The target is a GyrI-like domain-containing protein from Leeia, possibly a single domain of the full protein. Its binding site combines a helical face and neighboring strands, which offer several nonpolar side chains, with loops that carry polar and charged groups.

Target sequence: MNYHTLQQPQRIIGMAFRTSNDTADQDIPAYWQQVMGGQKLDGISGRLDDAVYAVYTEFSHPGVDNIGPYTYVIGVAVTDDAPVPDGLQAFTLPAARYAVFDVPSGRPEHVGERWREIWNWNDARKAYRCDFERYRQQADGRCDIAIHVGIH

The starting design is a 78-residue minibinder: SIEEIAEELAKDLQKVLEEAKDDDAKYFKQLSKLVQELKKTAKEKGVDAYEVINEVFDNFGFRPEEAITMLLMLSANN

This is the structural model for those sequences.
């Protein structure tokens, strides 16, 4: 487990929907197929990197817990002045401290199990404001996947 | 057809999952090869590689999360 401080807010352009942990195991993979399988992120200007970001934000109980609906975003990191294409939205990763948990296998199907381990990590510092996953394809074909949990 | 290409990809994907179950480096190497072969076949046949992947994961009994890597591999090469 490592830590990373995001010194300035990071703008994300992507697509989003409301879900909850009750149904996320089905909703989230289906949303990936909708967004990526539909090539909805093609043509976004001002990208800062080649990573795809999955963002958990707009919790029902911010600062308290992750129970109830929240917004799930699939998007890309962009410059502050990047235009927002029709059909997409802009979101912000807060400038904050994040606890970083790698998914060692690099397999997206192991992300849910990693979250269950993080859920059992009962740390009072969890902010319940914004968490995100960063997905980056390496040159050798391996996928770097890191879960960032917003903390105080 | 998209279905015929998807059926062949499903066979190859099942073999990758079986052979590389506990070897992540082998898994990504073999999966990357399948994605490159899919891109070539899709171009040759005039079909959308994303539709082939969707067909595989909608109809051939794989876990939906397993599609994400292949979708990321396709987008990274565009």
């Amino acid at each position: 487990m490592n830590y990373h401080t995001l010194q300035q807010p990071q703008r994300i352009i992507g697509m989003a929907f409301r879900t909850s942990n009750d149904t996320a195991d089905q909703d989230i993979p289906a949303y990936w197929q909708q967004v990526m399988g539909g090539q909805k992120l093609d043509g976004i200007s001002g990208r800062l990197d080649d990573a795809v970001y999955a963002v958990y934000t707009e919790f029902s109980h911010p600062g308290v817990d992750n129970i109830g609906p929240y917004t799930y975003v699939i998007g890309v990191a962009v410059t502050d002045d990047a235009p927002v294409p029709d059909g997409l939205q802009a979101f912000t990763l807060p400038a904050a401290r994040y606890a970083v948990f790698d998914v060692p296998s690099g397999r997206p199907e192991h992300v849910g199990e990693r979250w269950r381990e993080i859920w059992n990590w009962n740390d009072a510092r969890k902010a319940y404001r914004c968490d995100f996953e960063r997905y980056r394809q390496q040159a050798d074909g391996r996928c770097d996947i890191a879960i960032h949990v917003g903390i105080h | 057809s998209i279905e015929e290409i998807a059926e062949e990809l499903a066979k190859d994907l099942q073999k990758v999952l079986e052979e590389a179950k506990d070897d992540d480096a082998k898994y990504f190497k073999q999966l990357s090869k399948l994605v490159q072969e899919l891109k070539k076949t899709a171009k040759e046949k005039g079909v959308d590689a994303y539709e082939v992947i969707n067909e595989v994961f909608d109809n051939f009994g794989f876990r939906p999360e397993e599609a994400i890597t292949m979708l990321l591999m396709l987008s990274a090469n565009n």

All structures and binding effects described here are predicted by computation, not observed in experiments.

The binder's fourth helix lays Ile68, Leu71 and Leu72 against a largely nonpolar patch formed by the target's Trp32, Met36, Val52, Pro108 and Tyr135. Its third helix meets target Gln33 and Gly37, while its first two helices gather around target Arg107. Each mutant is a replacement in the binder, made on the best design so far and compared with it.

Once Glu65Asp is in the sequence, predicted affinity is about the same. Both acids rest against target Pro29 and Glu109 from the fourth helix, so the extra length of glutamate appears unnecessary. Glu65 is retained.

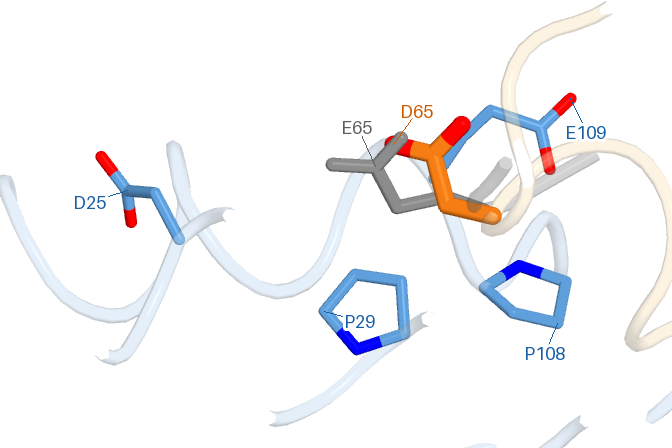
Glu65Asp near target Asp25, Pro29, Pro108 and Glu109, with the old side chain gray, the new one orange and target residues blue. The close-ups each come from a single predicted structure, whose polar contacts are dashed; the discussion ignores those that don't recur across predictions.

The modelled effect of Tyr27Glu on binding is a reduction. The tyrosine, in the second helix, lies against target Arg107. Glutamate forms a salt bridge with that arginine but also approaches the like charge of target Glu109. Meanwhile, binder Ala20 and Lys21 lose their backbone hydrogen bonds to Arg107, and binder Asp24 leaves target Ser105. The new ion pair probably costs more than it returns, and Tyr27 stays.

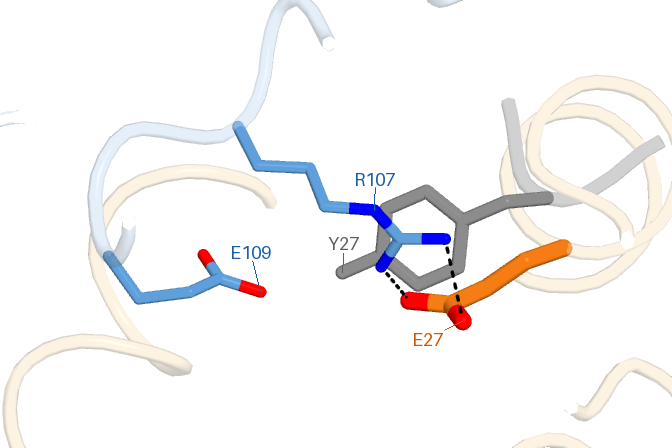
Tyr27Glu with target Arg107 and Glu109.

Binding under Leu71Ala is predicted to be severely impaired. Alanine still touches target Met36, as leucine does, but a methyl group offers much less nonpolar surface. It likely leaves this part of the interface underfilled, and the replacement is discarded.

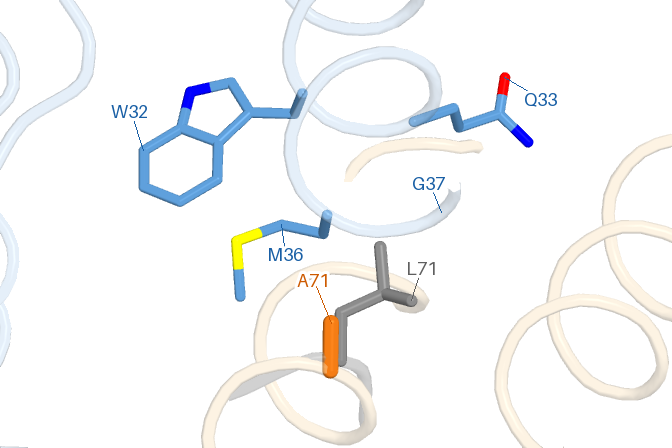
Leu71Ala beside target Trp32, Gln33, Met36 and Gly37.

The computed affinity conferred by Leu71Val trails far behind that of the starting design. Valine keeps the contact with target Met36 and adds target Gln33. Elsewhere, binder Tyr27 gains a hydrogen bond to target Glu109 and binder Thr69 meets target Pro108, while binder Asp58 loses its hydrogen bond to Gln33. Valine is shorter than leucine and less suited to a helix, which may outweigh the added contacts. It too is discarded.

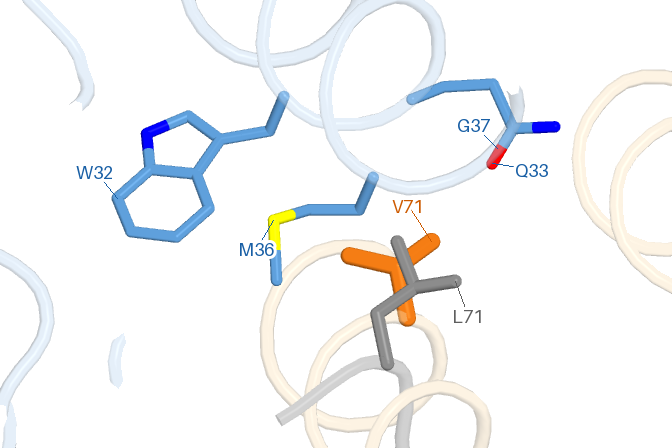
Valine in place of Leu71, with target Trp32, Gln33, Met36 and Gly37.

With Ser75Tyr in the sequence, affinity is expected to be higher. Serine, late in the fourth helix, only grazes target Met36. Tyrosine reaches the target's Met36, Leu41, Arg47 and Val52, and forms hydrogen bonds with Arg47 and the backbone of Leu41. The ring appears to fill unused nonpolar space while its hydroxyl finds polar partners. This mutant becomes the best design so far.

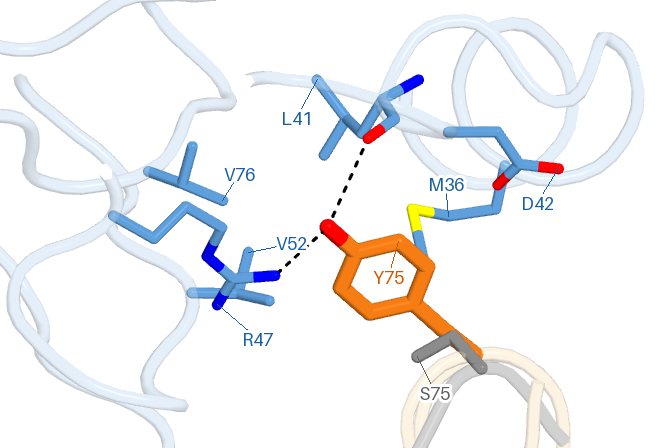
Ser75Tyr among target Met36, Leu41, Asp42, Arg47, Val52 and Val76.

The predicted effect of Asn78Gln, judged against the Tyr75 design, is roughly neutral. The terminal asparagine has no lasting contact with the target, whereas the longer glutamine forms a hydrogen bond with target Asp42. Such a bond at a chain end may gain little in competition with water, and Asn78 is kept.

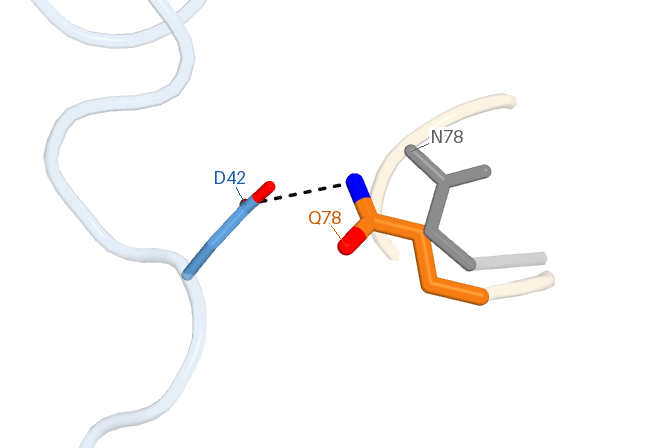
Asn78Gln and target Asp42.

Under Phe57His, modelled binding is greatly weakened. Phenylalanine, in the third helix, only brushes target Gln33. Histidine rests against that residue and forms a hydrogen bond with it, but binder Leu71 loses its own contact with Gln33. These changes hardly explain so large a loss. Phe57 may support the binder's fold in a way the more polar ring cannot, and it is retained.

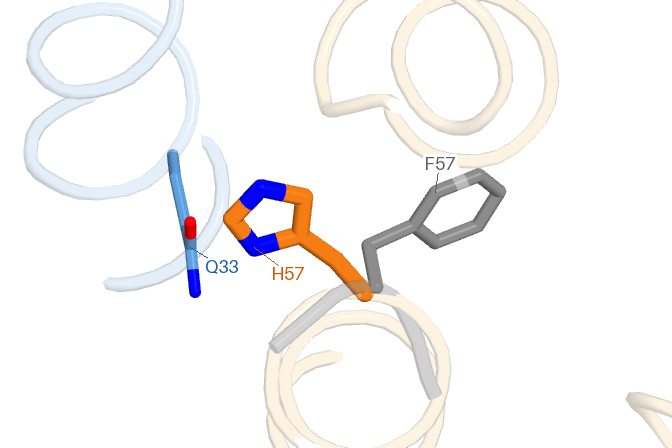
Phe57His next to target Gln33.

The affinity predicted for Leu72His falls below that of the best design so far. Leucine sits among the target's Trp32, Val52 and Tyr135. Histidine keeps Tyr135 and reaches target Arg136 but gives up Trp32 and Val52, and binder Met73 loses touch with target Gly141. A flat, polar ring seems a poor match for this nonpolar patch, so leucine stays.

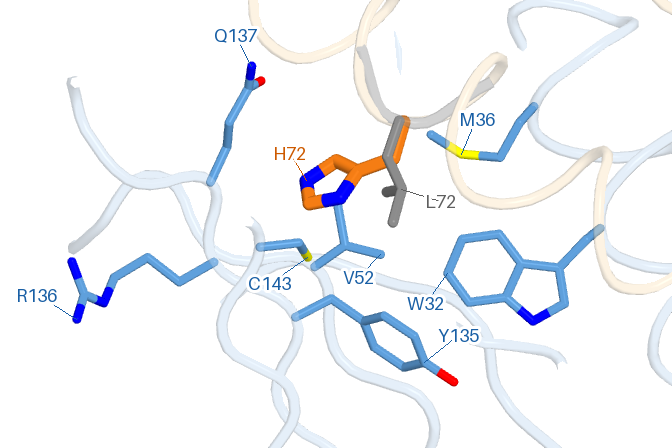
Leu72His with target Trp32, Val52, Tyr135, Arg136 and their neighbors.

Once Glu65Lys is introduced, computed affinity is lower. A positive charge near target Glu109 might seem favorable, yet lysine merely lies against target Pro29 and Glu109 as before, without a salt bridge. Binder Asn54 gains a hydrogen bond to the backbone of target Gly37, while binder Glu66 loses contact with Glu109 and binder Leu71 with target Gln33. The contacts give no clear cause, although an acid may better suit the positive end of the fourth helix's dipole. The lysine is not kept.

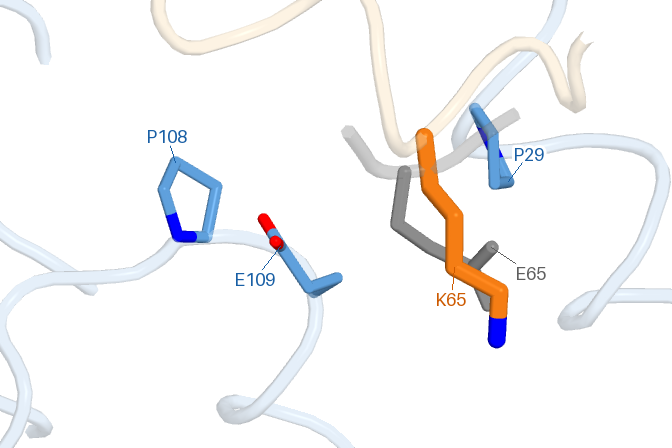
Glu65Lys near target Pro29, Pro108 and Glu109.

The effect of Ala76Pro on binding is modelled as about neutral. Alanine touches target Gln137; with proline, that contact gives way to a backbone hydrogen bond with target Arg47, which binder Asn78 now also engages. Proline disrupts helices, but so near the chain end it appears simply to trade contacts. Ala76 remains.

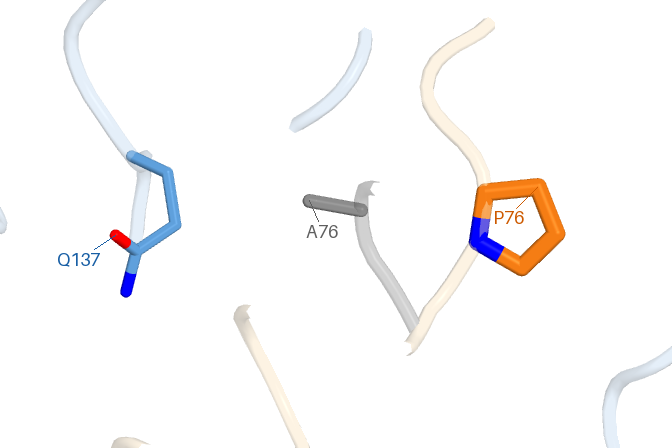
Ala76Pro beside target Gln137.

Binding under Leu72Phe is expected to be impaired. Phenylalanine keeps target Val52 and Tyr135 and adds target Cys143, but loses target Trp32. Binder Asn54 switches its hydrogen bond from target Gln33 to the Gly37 backbone, and binder Glu66 parts from target Glu109. Since both histidine and phenylalanine fare worse, shape probably matters here as well as hydrophobicity. Leu72 is retained.

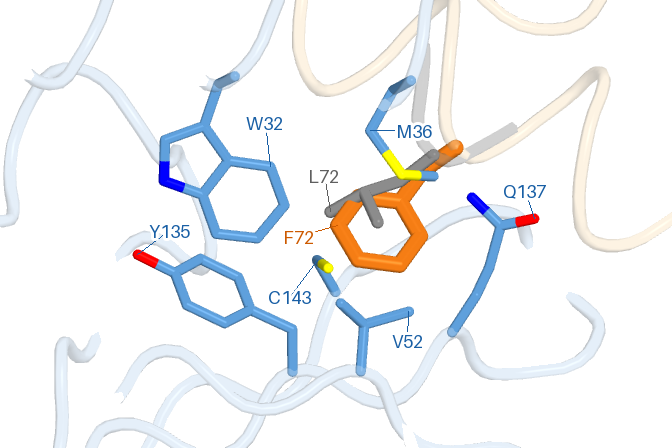
Leu72Phe with target Trp32, Val52, Tyr135, Cys143 and nearby residues.

The modelled affinity conferred by Met73Phe trails that of the best design so far. Methionine touches target Gly141, and phenylalanine adds target Gln137. Binder Asn54 and Leu71 gain contact with target Gly37, but Leu71 leaves target Gln33 and binder Glu66 leaves target Glu109. The rigid ring may nudge the fourth helix into a poorer position, and methionine stays.

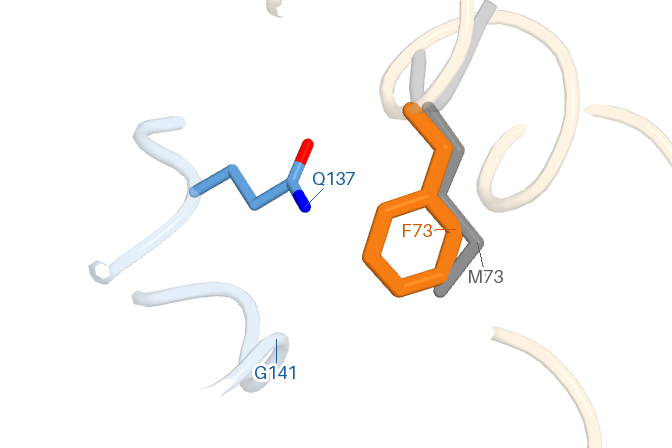
Met73Phe against target Gln137 and Gly141.

With Leu71Tyr in place, predicted affinity is higher. Tyrosine keeps leucine's contacts with target Gln33 and Met36 and extends to target Gly37, where the absence of a side chain leaves room for a ring. Binder Asn54 moves its hydrogen bond from Gln33 to the Gly37 backbone, and binder Leu72 loses target Trp32. Together with the alanine and valine mutants, this suggests that position 71 rewards broad coverage of the target helix. The design carrying Leu71Tyr/Ser75Tyr is now the best so far.

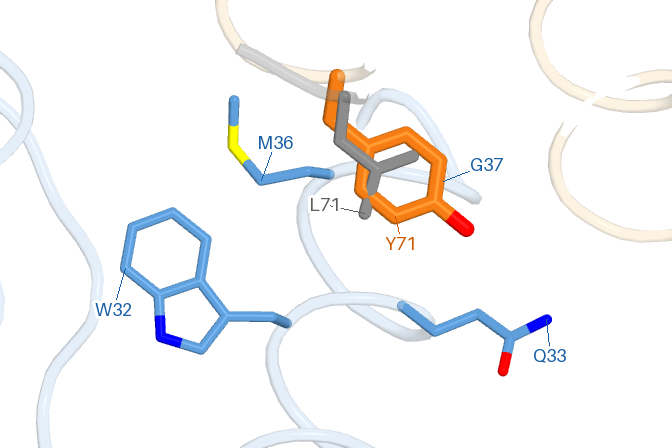
Leu71Tyr along target Trp32, Gln33, Met36 and Gly37.

The computed effect of Asp48Asn, judged against this double mutant, is essentially neutral. From a binder loop, either side chain forms a hydrogen bond with target Gln39, so the charge seems dispensable. Asp48 is kept.

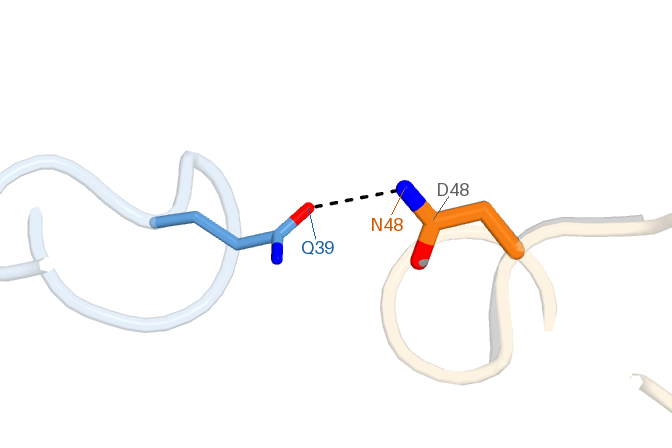
Asp48Asn and target Gln39.

Binding under Thr69Ala is predicted to be preserved. Threonine, in the fourth helix, only skims target Pro108 and Gln137. Alanine settles against Pro108, and binder Leu72 regains target Trp32. These adjustments bring no clear advantage, and Thr69 stays.

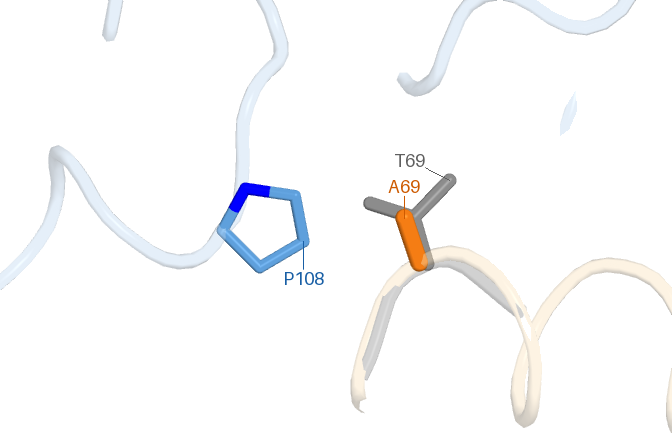
Thr69Ala beside target Pro108.

The affinity expected from Lys39Val about equals that of the best design so far. Neither side chain makes a persistent target contact from this position in the second helix, which likely explains the indifference. Lysine is retained.

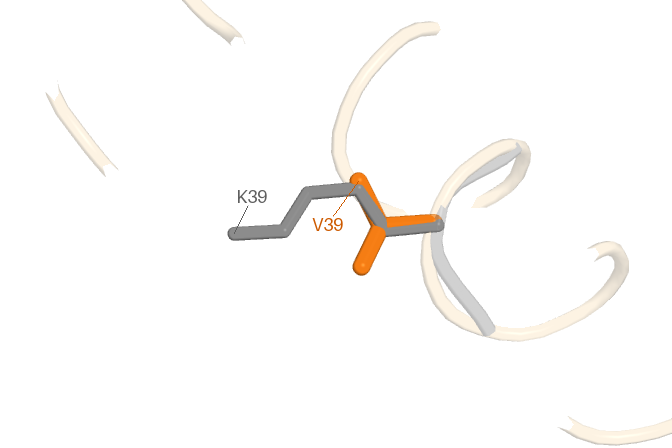
Lys39Val, with no target residue close enough to be drawn.

Once Asp24Tyr is in the sequence, modelled affinity is nearly unchanged. Aspartate, in the second helix, touches target Ser105 and forms a salt bridge with target Arg107. Tyrosine lies against both and reaches target His110, but the salt bridge disappears, as does the backbone hydrogen bond from binder Ala20 to Arg107. Added surface apparently offsets the lost polar bonds, and Asp24 remains.

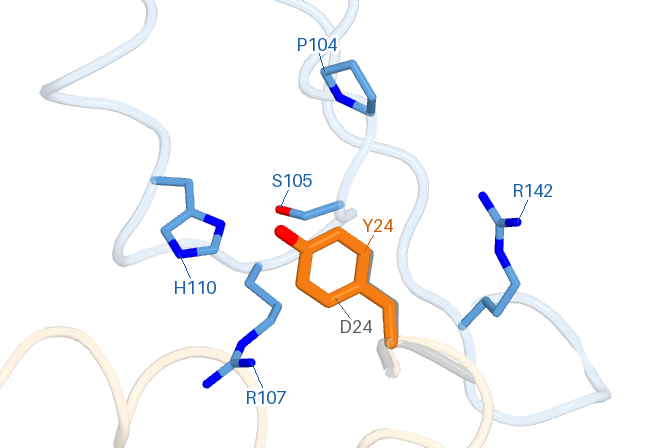
Asp24Tyr with target Pro104, Ser105, Arg107, His110 and Arg142.

The best design overall is Leu71Tyr/Ser75Tyr, which is predicted to bind far better than the starting design, through a confidently modelled interface.

Final sequence: SIEEIAEELAKDLQKVLEEAKDDDAKYFKQLSKLVQELKKTAKEKGVDAYEVINEVFDNFGFRPEEAITMYLMLYANN

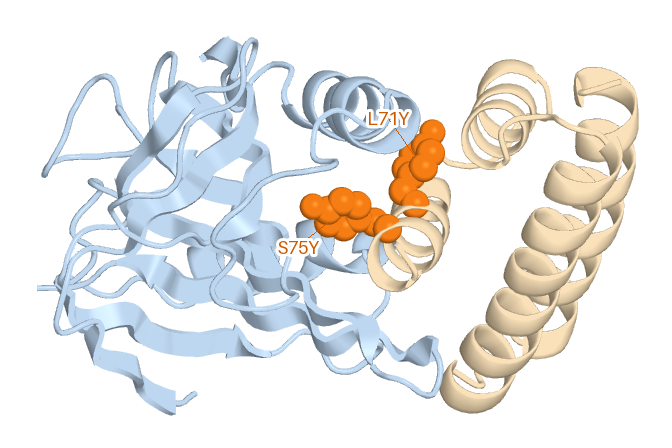
The final complex, with the target pale blue, the binder pale orange and the changed side chains, Tyr71 and Tyr75, as orange spheres.

For this target, the predictions favor a fourth helix that covers the surface around target Met36 with large side chains. Binder position 71 does best with tyrosine spanning target Gln33, Met36 and Gly37. Position 75 favors a tyrosine that combines nonpolar contact near target Leu41 and Val52 with hydrogen bonds to target Arg47 and the Leu41 backbone. Rings do not help everywhere: leucine is preferred at 72, facing target Val52 and Tyr135, and methionine at 73, facing target Gly141. Binder Ile68 and Phe28 also contribute nonpolar contacts, though neither is tested.

The predictions further favor keeping the binder's Tyr27 against target Arg107, its Phe57 in the third helix and either acid at 65, while positions 24, 39, 48, 69, 76 and 78 tolerate the replacements tried. They argue against shrinking residue 71, placing histidine at 57 or 72, and introducing glutamate at 27 or lysine at 65 merely because an opposite charge lies nearby.